Scientist: A leucine flanked by two arginines stands out on one strand of our target, the TGS domain of threonine--tRNA ligase from Mycobacterium sp.

The target sequence is MSTAASPAPAAPIRVAAGTTAGAAVRDAGLPGRGAPDAIVVVREADGRLRDLSWTPDADVEVVPVP

The starting antibody Fv is VH: EVQLVESGGGLVQPGGSLRLSCAASGFTLSKYEMNWVRQAPGKGLEWVSWIFPESGATYYADSVKGRFTISRDNAKNSLSLQMNSLRDEDTAVYYCARIDDSKDKHGFDVWGQGTTVTVSS VL: DIQMTQSPSSVSASVGDRVTITCRASQGIYKQLAWYQQKPGKAPKFLIYAASSLESGVPSRFSGSGSGTDFTLTISSLQPEDFATYYCLQIYDPPFTFGGGTKVEIK

Computed backbone of the complex, before any changes:
Amino acid sequence: MSTAASPAPAAPIRVAAGTTAGAAVRDAGLPGRGAPDAIVVVREADGRLRDLSWTPDADVEVVPVP
Amino acid sequence: EVQLVESGGGLVQPGGSLRLSCAASGFTLSKYEMNWVRQAPGKGLEWVSWIFPESGATYYADSVKGRFTISRDNAKNSLSLQMNSLRDEDTAVYYCARIDDSKDKHGFDVWGQGTTVTVSS
Amino acid sequence: DIQMTQSPSSVSASVGDRVTITCRASQGIYKQLAWYQQKPGKAPKFLIYAASSLESGVPSRFSGSGSGTDFTLTISSLQPEDFATYYCLQIYDPPFTFGGGTKVEIK
Repeated sequence: MSTAASPAPAAPIRVAAGTTAGAAVRDAGLPGRGAPDAIVVVREADGRLRDLSWTPDADVEVVPVP
Repeated sequence: EVQLVESGGGLVQPGGSLRLSCAASGFTLSKYEMNWVRQAPGKGLEWVSWIFPESGATYYADSVKGRFTISRDNAKNSLSLQMNSLRDEDTAVYYCARIDDSKDKHGFDVWGQGTTVTVSS
Repeated sequence: DIQMTQSPSSVSASVGDRVTITCRASQGIYKQLAWYQQKPGKAPKFLIYAASSLESGVPSRFSGSGSGTDFTLTISSLQPEDFATYYCLQIYDPPFTFGGGTKVEIK
């Protein structure tokens, strides 16, 4: 049973091959720099956190992280 | 040649402040996730702080939150650690470390040789 | 925060011995675990990334395994240059945390 203190995980977004994670965040309408809950990194399926400048080699789904 | 060189260590009284610098050569520091890691005399490694290249997001160990500030100066290709309200437990060798940005690797791949901070009452 | 429990804290071994070091994460970290070697007065040296992949130039006697919470570094036949302290690092979630270290000493 999950603890009630944890926030719900953010919905995954798709990052197209050759585009930045930051562009995908912006295209998804998620909060950007200056907002209190700005997305600052994304998390890959294997658990790795990636900077918003990251450009994947293939289409991937990532979880935005404030 | 890829290299990191720390400087700015020294002897300081408890409650004092010190600013560490880390000069990078052979790569553009602002393109990389950069970190500070410290090691108290005779003790293990302790991660201190992390800064992301684009977002500028920063993270800190609980033990230094509110007292230390990581930053970078892109014009000087350098990383800094501002350390305020220093305590005896902050005595350590401080390393600057780069996270490898290759698609297959994730870890601190380049380290400086460290700079020593001694907080002495 | 993710705690890394590393064991043993030290081991006395002879050249040619097999040495096994373990790290356990307090929660799942996938394979976001690295291993480092450190000799006195030196910065740590990157050995293993992604739990099991050897960094370039690292001898094949070093191997890593595990995923999730339980991880192992093995030195299959200890050489004189392998006497050092070894650390695991979880690089999954900040604050990043090292294990407490394992000092491998000459018996």

Colleague: Every effect on binding here is inferred from computed structures of the complex and ratings of their interfaces, with nothing measured. Numbering is sequential along each chain, and VH or VL marks the antibody's residues. Each step modifies the template, the best design so far.

Scientist: The starting design has no reliable pose, so its contacts are unknown. What do VH E54D, VH K105D and VL D93Y do?

Colleague: Predicted binding is weaker, and the start remains the template. The variant has no reliable pose either, so contacts cannot explain why.

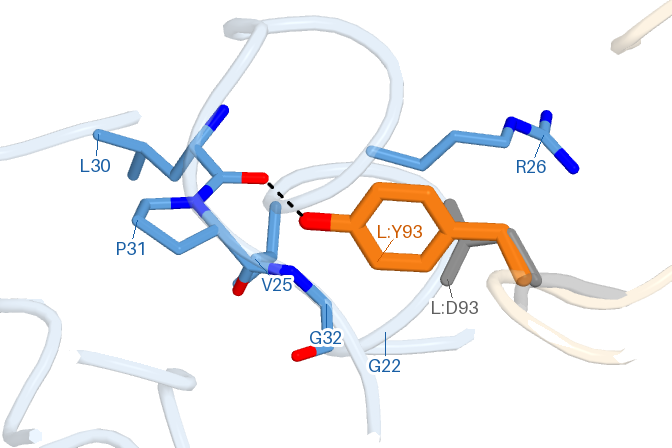
VL D93Y, with the old binder laid onto the new pose, shows the old side chain in gray, the new in orange, and target Gly22, Val25, Arg26, Leu30, Pro31 and Gly32 in blue. Each close-up shows one of several predicted models, with close polar atoms joined by dashes; the description keeps to bonds found in a majority of the models.

Scientist: From the same start, what about VH H106D, VL Y30K and VL I91L?

Colleague: Predicted binding is stronger, and this becomes the template. VH Asp106 forms salt bridges with target Arg48 and Arg50, VL Lys30 forms one with target Asp46, and VL Leu91 grazes target Arg48. Complementary charges may settle the pose, though no single mutation can be credited.

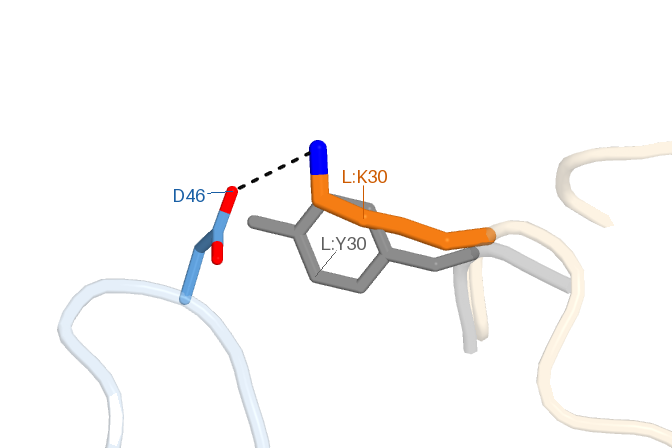
VL Y30K is shown with target Asp46, the old binder overlaid on the new pose.

Scientist: Besides those bridges, VH Pro53 rests on target Asp51, and VH Ser102 brushes target Thr55 and Asp57. How do VH P53G, S102K and D106N fare?

Colleague: The design is more likely to bind, by the model, and all three are kept. The pose shifts. VH Asn106 lies against target Arg48, VH Gly53 skims target Asp51, and VH Lys102 has no stable partner. The backbones of VH Asp101 and Lys103 gain hydrogen bonds to target Arg50 and Arg48 respectively, perhaps outweighing the lost salt bridges.

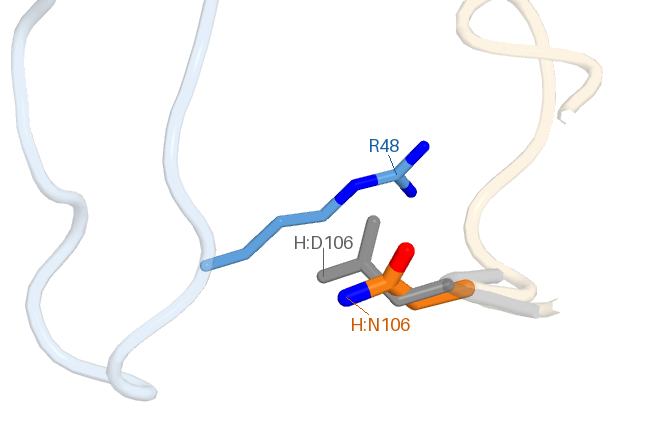
VH D106N appears with target Arg48, the old binder overlaid on the new pose.

Scientist: VH Phe52, in CDR-H2, touches target Val41, Arg50 and Asp51. What happens with F52W?

Colleague: Predicted binding is slightly weaker, so phenylalanine stays. Tryptophan contacts target Val41, Leu49 and Asp51, while VH Ser55 loses its hydrogen bonds to target Asp51. The larger ring may displace its neighbours, with new bonds elsewhere not quite compensating.

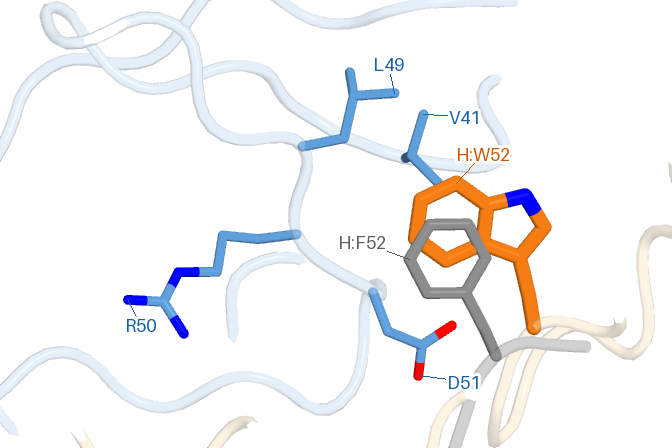
VH F52W is drawn with target Val41, Leu49, Arg50 and Asp51.

Scientist: In CDR-L3, VL Tyr92 lies against target Arg43 and Gly47, its backbone hydrogen-bonding to that arginine. And Y92D?

Colleague: It is far less likely to bind, by the model, and is dropped. No dependable pose remains. Although aspartate could pair with arginine, this spot apparently needs the ring's broad surface.

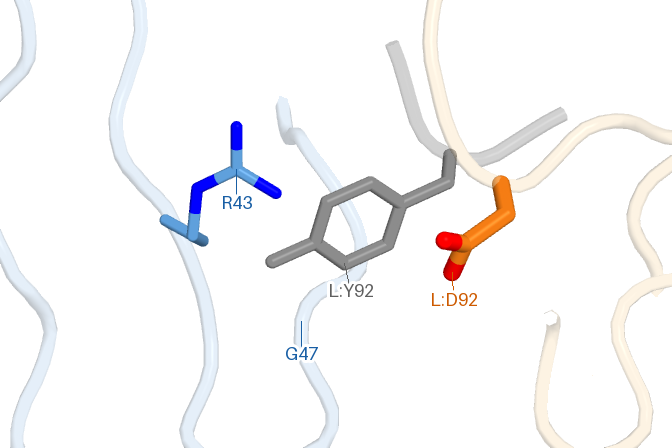
VL Y92D is shown with target Arg43 and Gly47.

Scientist: VH Tyr59, in CDR-H2, just grazes target Val40 and Val41. What does Y59F do?

Colleague: Predicted binding is essentially unchanged, and the template keeps tyrosine. Phenylalanine sits against target Val41, suggesting that the hydroxyl adds little.

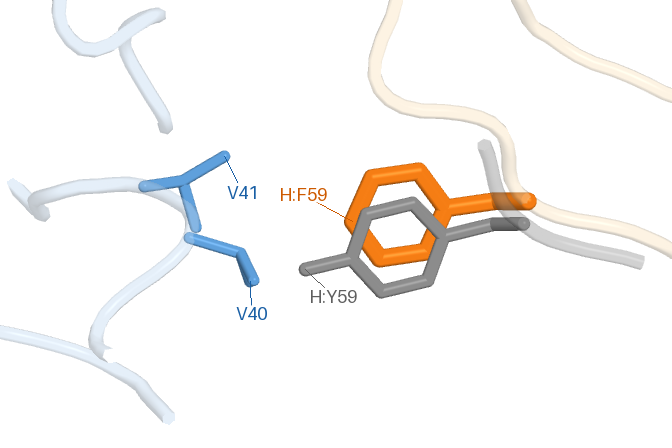
VH Y59F appears with target Val40 and Val41.

Scientist: And VH Y59I, replacing that same lightly touching tyrosine?

Colleague: That gives weaker predicted binding and is set aside. Isoleucine makes no lasting contact, and VH Phe52 and Ser55 lose contacts with target Asp51. A flat aromatic ring may support this loop better than a shorter, branched chain.

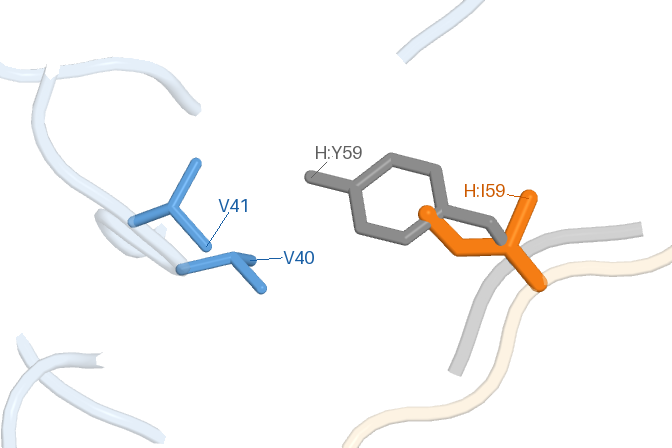
VH Y59I appears with target Val40 and Val41.

Scientist: VH Trp50, also in CDR-H2, leans on target Leu49. What comes of W50S?

Colleague: Predicted binding is slightly stronger, so serine enters the template. It has no stable target contact, but the VH Lys103 backbone gains a hydrogen bond to target Arg50. Removing bulk may let CDR-H3 settle against the strand.

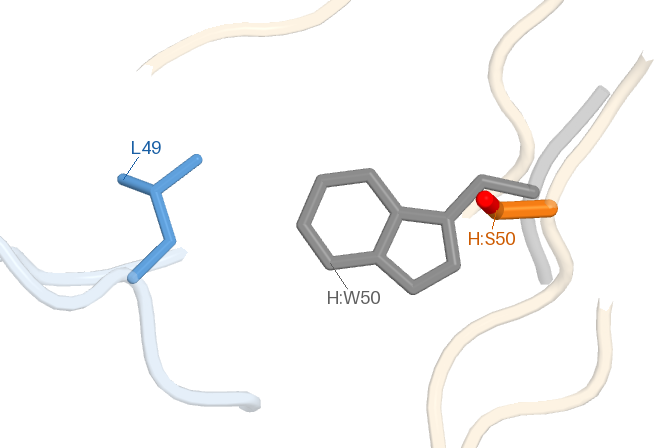
VH W50S is drawn with target Leu49.

Scientist: VH Glu33, in CDR-H1, has no consistent partner on the target. What about E33M?

Colleague: By the model, this is far more likely to bind, and it is carried forward. Methionine nestles against target Leu49, Arg50 and Asp51. VH Lys102 and the VH Lys31 backbone gain hydrogen bonds to target Ser53, and VH Lys102 reaches target Trp54. A flexible, nonpolar chain probably suits a spot where glutamate would face a leucine and another acid.

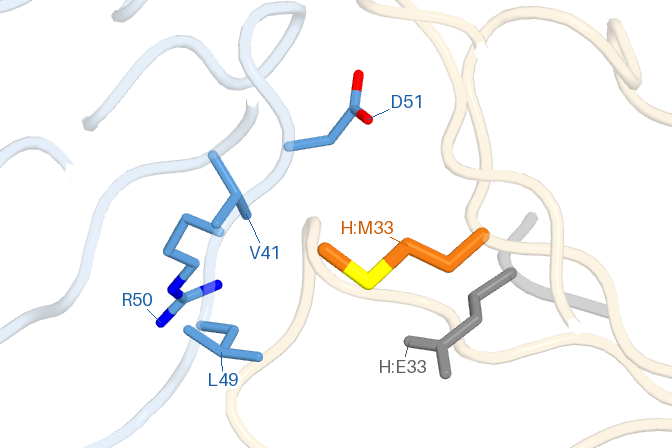
VH E33M is shown with target Val41, Leu49, Arg50 and Asp51.

Scientist: VH Asn106 touches target Arg48, VL Phe96 touches target Leu49, and VL Pro95 has no stable contact. What do VH N106D, VL P95A and VL F96L do together?

Colleague: Predicted binding is far weaker, and none is kept. VH Asp106 forms a salt bridge with target Arg48, but neither new VL residue holds the target, and VH Met33 leaves target Leu49 and Arg50. Lost packing around that leucine may outweigh the bridge.

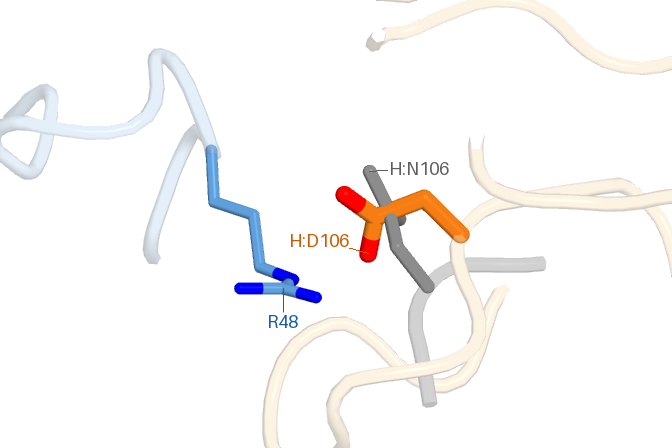
VH N106D is drawn with target Arg48.

Scientist: VL Gln32, in CDR-L1, hydrogen-bonds to the backbone of target Asp46 and lies along target Gly47 and Arg48. How does Q32K fare?

Colleague: The model makes it much less likely to bind, so glutamine stays. The pose becomes uncertain. Lysine plausibly disrupts the hydrogen bond while placing a positive charge beside the arginine.

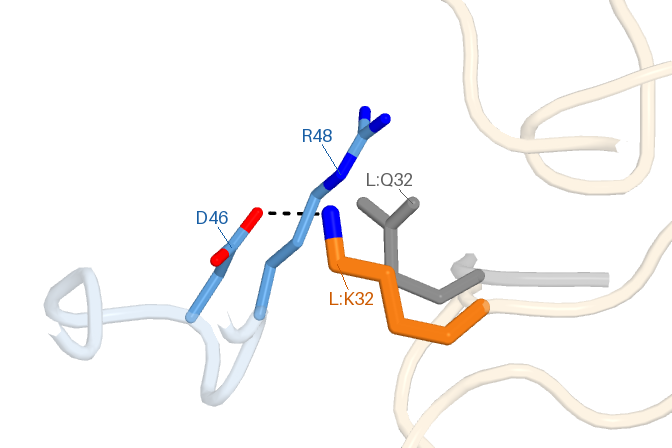
VL Q32K appears with target Asp46 and Arg48, the old binder overlaid on the new pose.

Scientist: VH Ser50 has no regular contact, VH Asn106 meets target Arg48, and VL Lys30 touches target Asp46 while bonding to the target Ala45 backbone. What of VH S50W, VH N106D and VL K30Y?

Colleague: Predicted binding is far weaker, and the template stands. No trustworthy pose emerges. Each mutation reverses an earlier accepted change, so the costs may add up, but their shares are unknown.

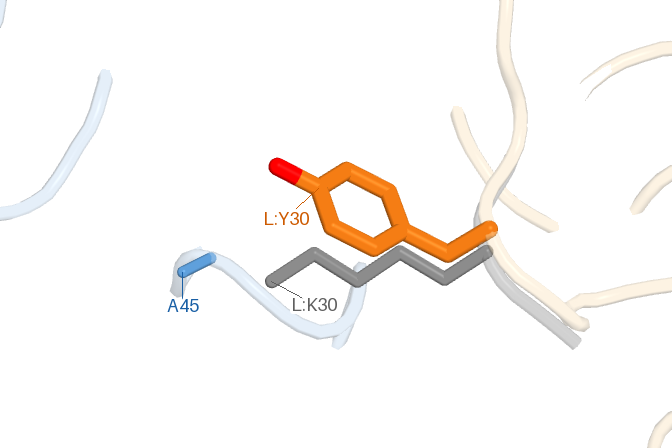
VL K30Y is shown with target Ala45, the old binder overlaid on the new pose.

Scientist: VH Thr58 has no steady partner, while VH Asn106 and VL Phe96 touch target Arg48 and Leu49 respectively. What about VH T58I, VH N106D and VL F96L?

Colleague: This combination is far less likely to bind, by the model, and is discarded. VH Asp106 still touches target Arg48, but VH Ile58 and VL Leu96 make no lasting contact. VH Met33 again loses target Leu49 and Arg50, so poorer nonpolar packing may contribute.

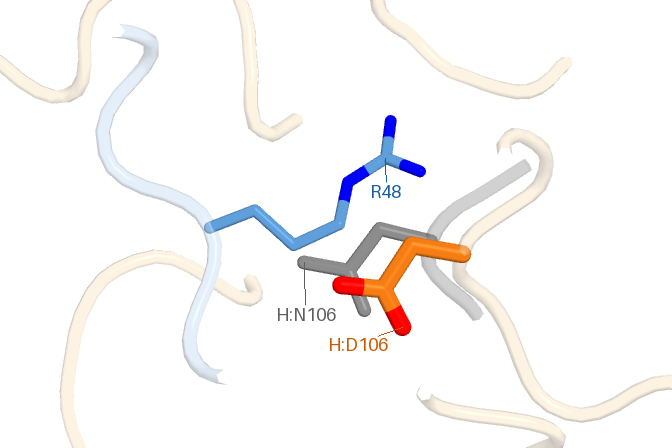
VH N106D appears with target Arg48.

Scientist: VH Lys102, in CDR-H3, hydrogen-bonds to target Ser53 and rests on target Trp54. And K102E?

Colleague: Predicted binding weakens, so lysine remains. Glutamate keeps neither contact, and VH Met33 loses packing too. Lysine's long chain and positive tip probably suit the tryptophan ring better.

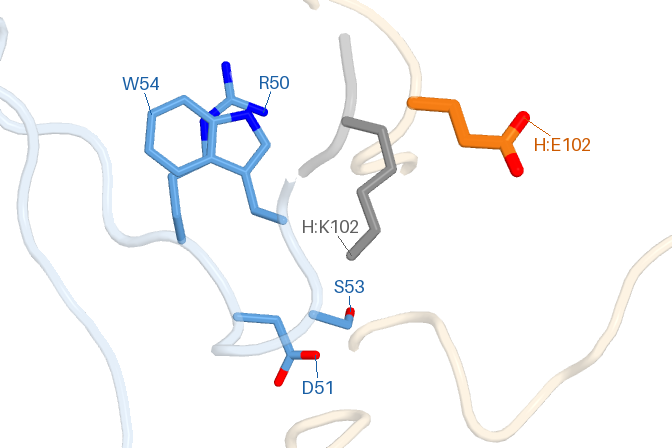
VH K102E is drawn with target Arg50, Asp51, Ser53 and Trp54.

Scientist: What does F96M do alone, where VL Phe96 meets target Leu49?

Colleague: The design is less likely to bind, by the model, and phenylalanine is retained. Methionine only brushes the leucine, and VH Met33 loses target Leu49, Arg50 and Asp51. The rigid ring may hold this cluster together in a way that neither methionine nor leucine does.

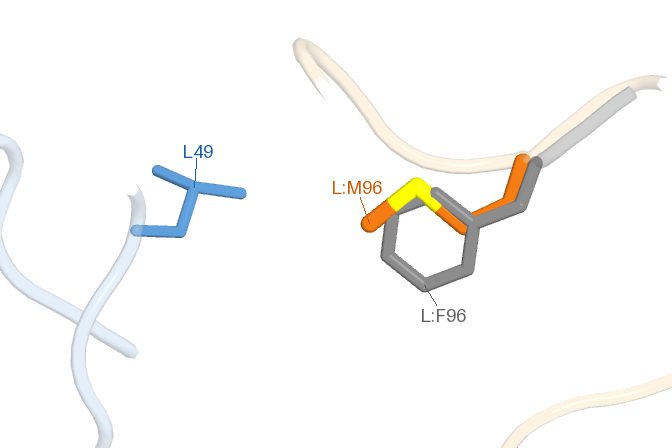
VL F96M is shown with target Leu49.

Scientist: VH Lys31 touches target Ser53 and bonds to it through its backbone. VH Glu54 touches target Leu52 and makes a backbone bond to target Asp51, despite their like charges. VH Asn106 meets target Arg48. What follows from VH K31S, E54K and N106G?

Colleague: Weaker predicted binding, which leaves the template as it is. Both backbone bonds survive, and VH Lys54 touches target Leu52 and Ser53, but VH Ser31 loses its packing and VH Gly106 hardly reaches target Arg48. Removing the like-charge pairing apparently does not offset the other changes.

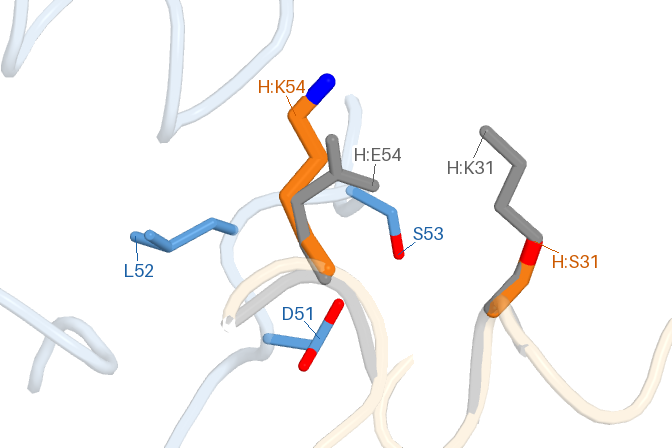
VH E54K and K31S appear with target Asp51, Leu52 and Ser53.

Scientist: VH Asp101, in CDR-H3, lies against target Arg50 and Asp51 and hydrogen-bonds with both. What does D101F do?

Colleague: The model finds binding less likely, so aspartate stays. Phenylalanine covers target Leu49, Arg50 and Asp51, with a backbone bond to the last, but VH Met33 loses the first two. The ring may compete with methionine for the same surface.

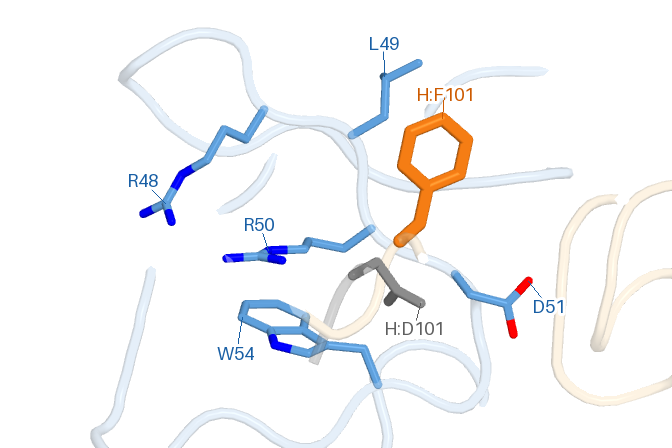
VH D101F is drawn with target Arg48, Leu49, Arg50, Asp51 and Trp54.

Scientist: What about VH N106D by itself, where asparagine rests on target Arg48?

Colleague: Predicted binding is weaker, and it is not adopted. Aspartate touches the arginine without a salt bridge, and the VH Asp100 backbone loses its bond to that residue. Another acid may unsettle an already aspartate-rich loop in this pose.

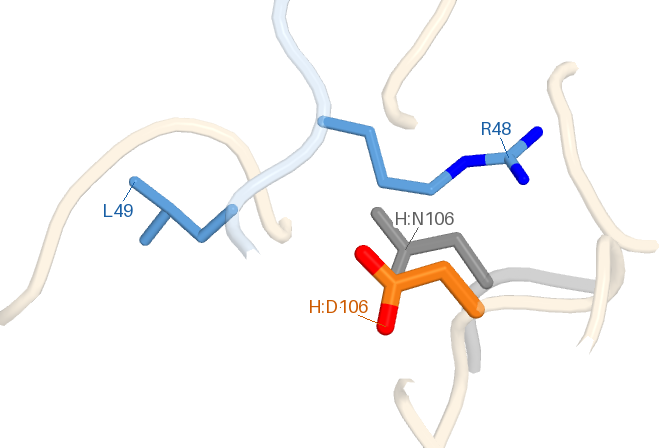
VH N106D is shown with target Arg48 and Leu49.

Scientist: And VH N106G alone, at that same contact with target Arg48?

Colleague: Predicted binding is about the same, so asparagine stays. Glycine scarcely meets the arginine, while VH Glu54 gains a salt bridge to target Arg26 and a bond to the target Ser53 backbone. Asparagine's packing seems dispensable, which suggests that VH K31S or E54K contributes to the earlier combined loss.

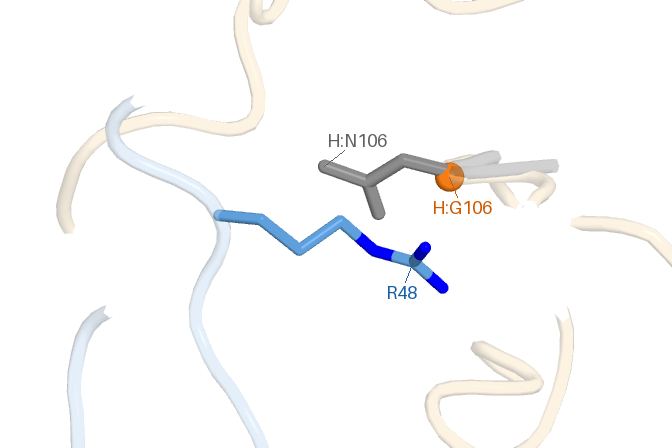
VH N106G appears with target Arg48.

Scientist: Which design comes out best overall?

Colleague: The template established by VH E33M, whose predicted binding is far stronger than the start's, with a confidently modelled interface. It also carries VH W50S, P53G, S102K and H106N, plus VL Y30K and I91L.

Its sequence is VH: EVQLVESGGGLVQPGGSLRLSCAASGFTLSKYMMNWVRQAPGKGLEWVSSIFGESGATYYADSVKGRFTISRDNAKNSLSLQMNSLRDEDTAVYYCARIDDKKDKNGFDVWGQGTTVTVSS VL: DIQMTQSPSSVSASVGDRVTITCRASQGIKKQLAWYQQKPGKAPKFLIYAASSLESGVPSRFSGSGSGTDFTLTISSLQPEDFATYYCLQLYDPPFTFGGGTKVEIK

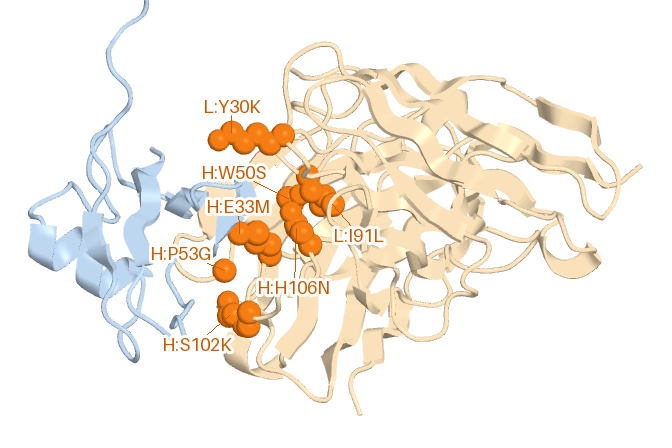
The whole final complex shows the target in pale blue and the binder in pale orange, with side chains that differ from the start as orange spheres.

Scientist: So what does this target want from a binder?

Colleague: The predictions favor nonpolar packing around target Leu49, from methionine at VH 33 and phenylalanine at VL 96, with a slight preference for small serine at VH 50. The flanking target Arg48 and Arg50 take hydrogen bonds from the CDR-H3 backbone. On one side, target Arg43 to Gly47 suits a ring at VL 92 and neutral glutamine at VL 32, accompanied by VL Lys30 and a salt bridge from VL Asp93. On the other, target Ser53 and Trp54 suit lysine at VH 102. Near target Val41, the predictions favor phenylalanine at VH 52 and an aromatic ring at VH 59.

They disfavor acids at VH 33, VH 102, VH 106 and VL 92, lysine at VL 32, and a bulky ring at VH 101. Although the site is rich in arginine, the model favors close packing and backbone hydrogen bonds over simply adding negative charge.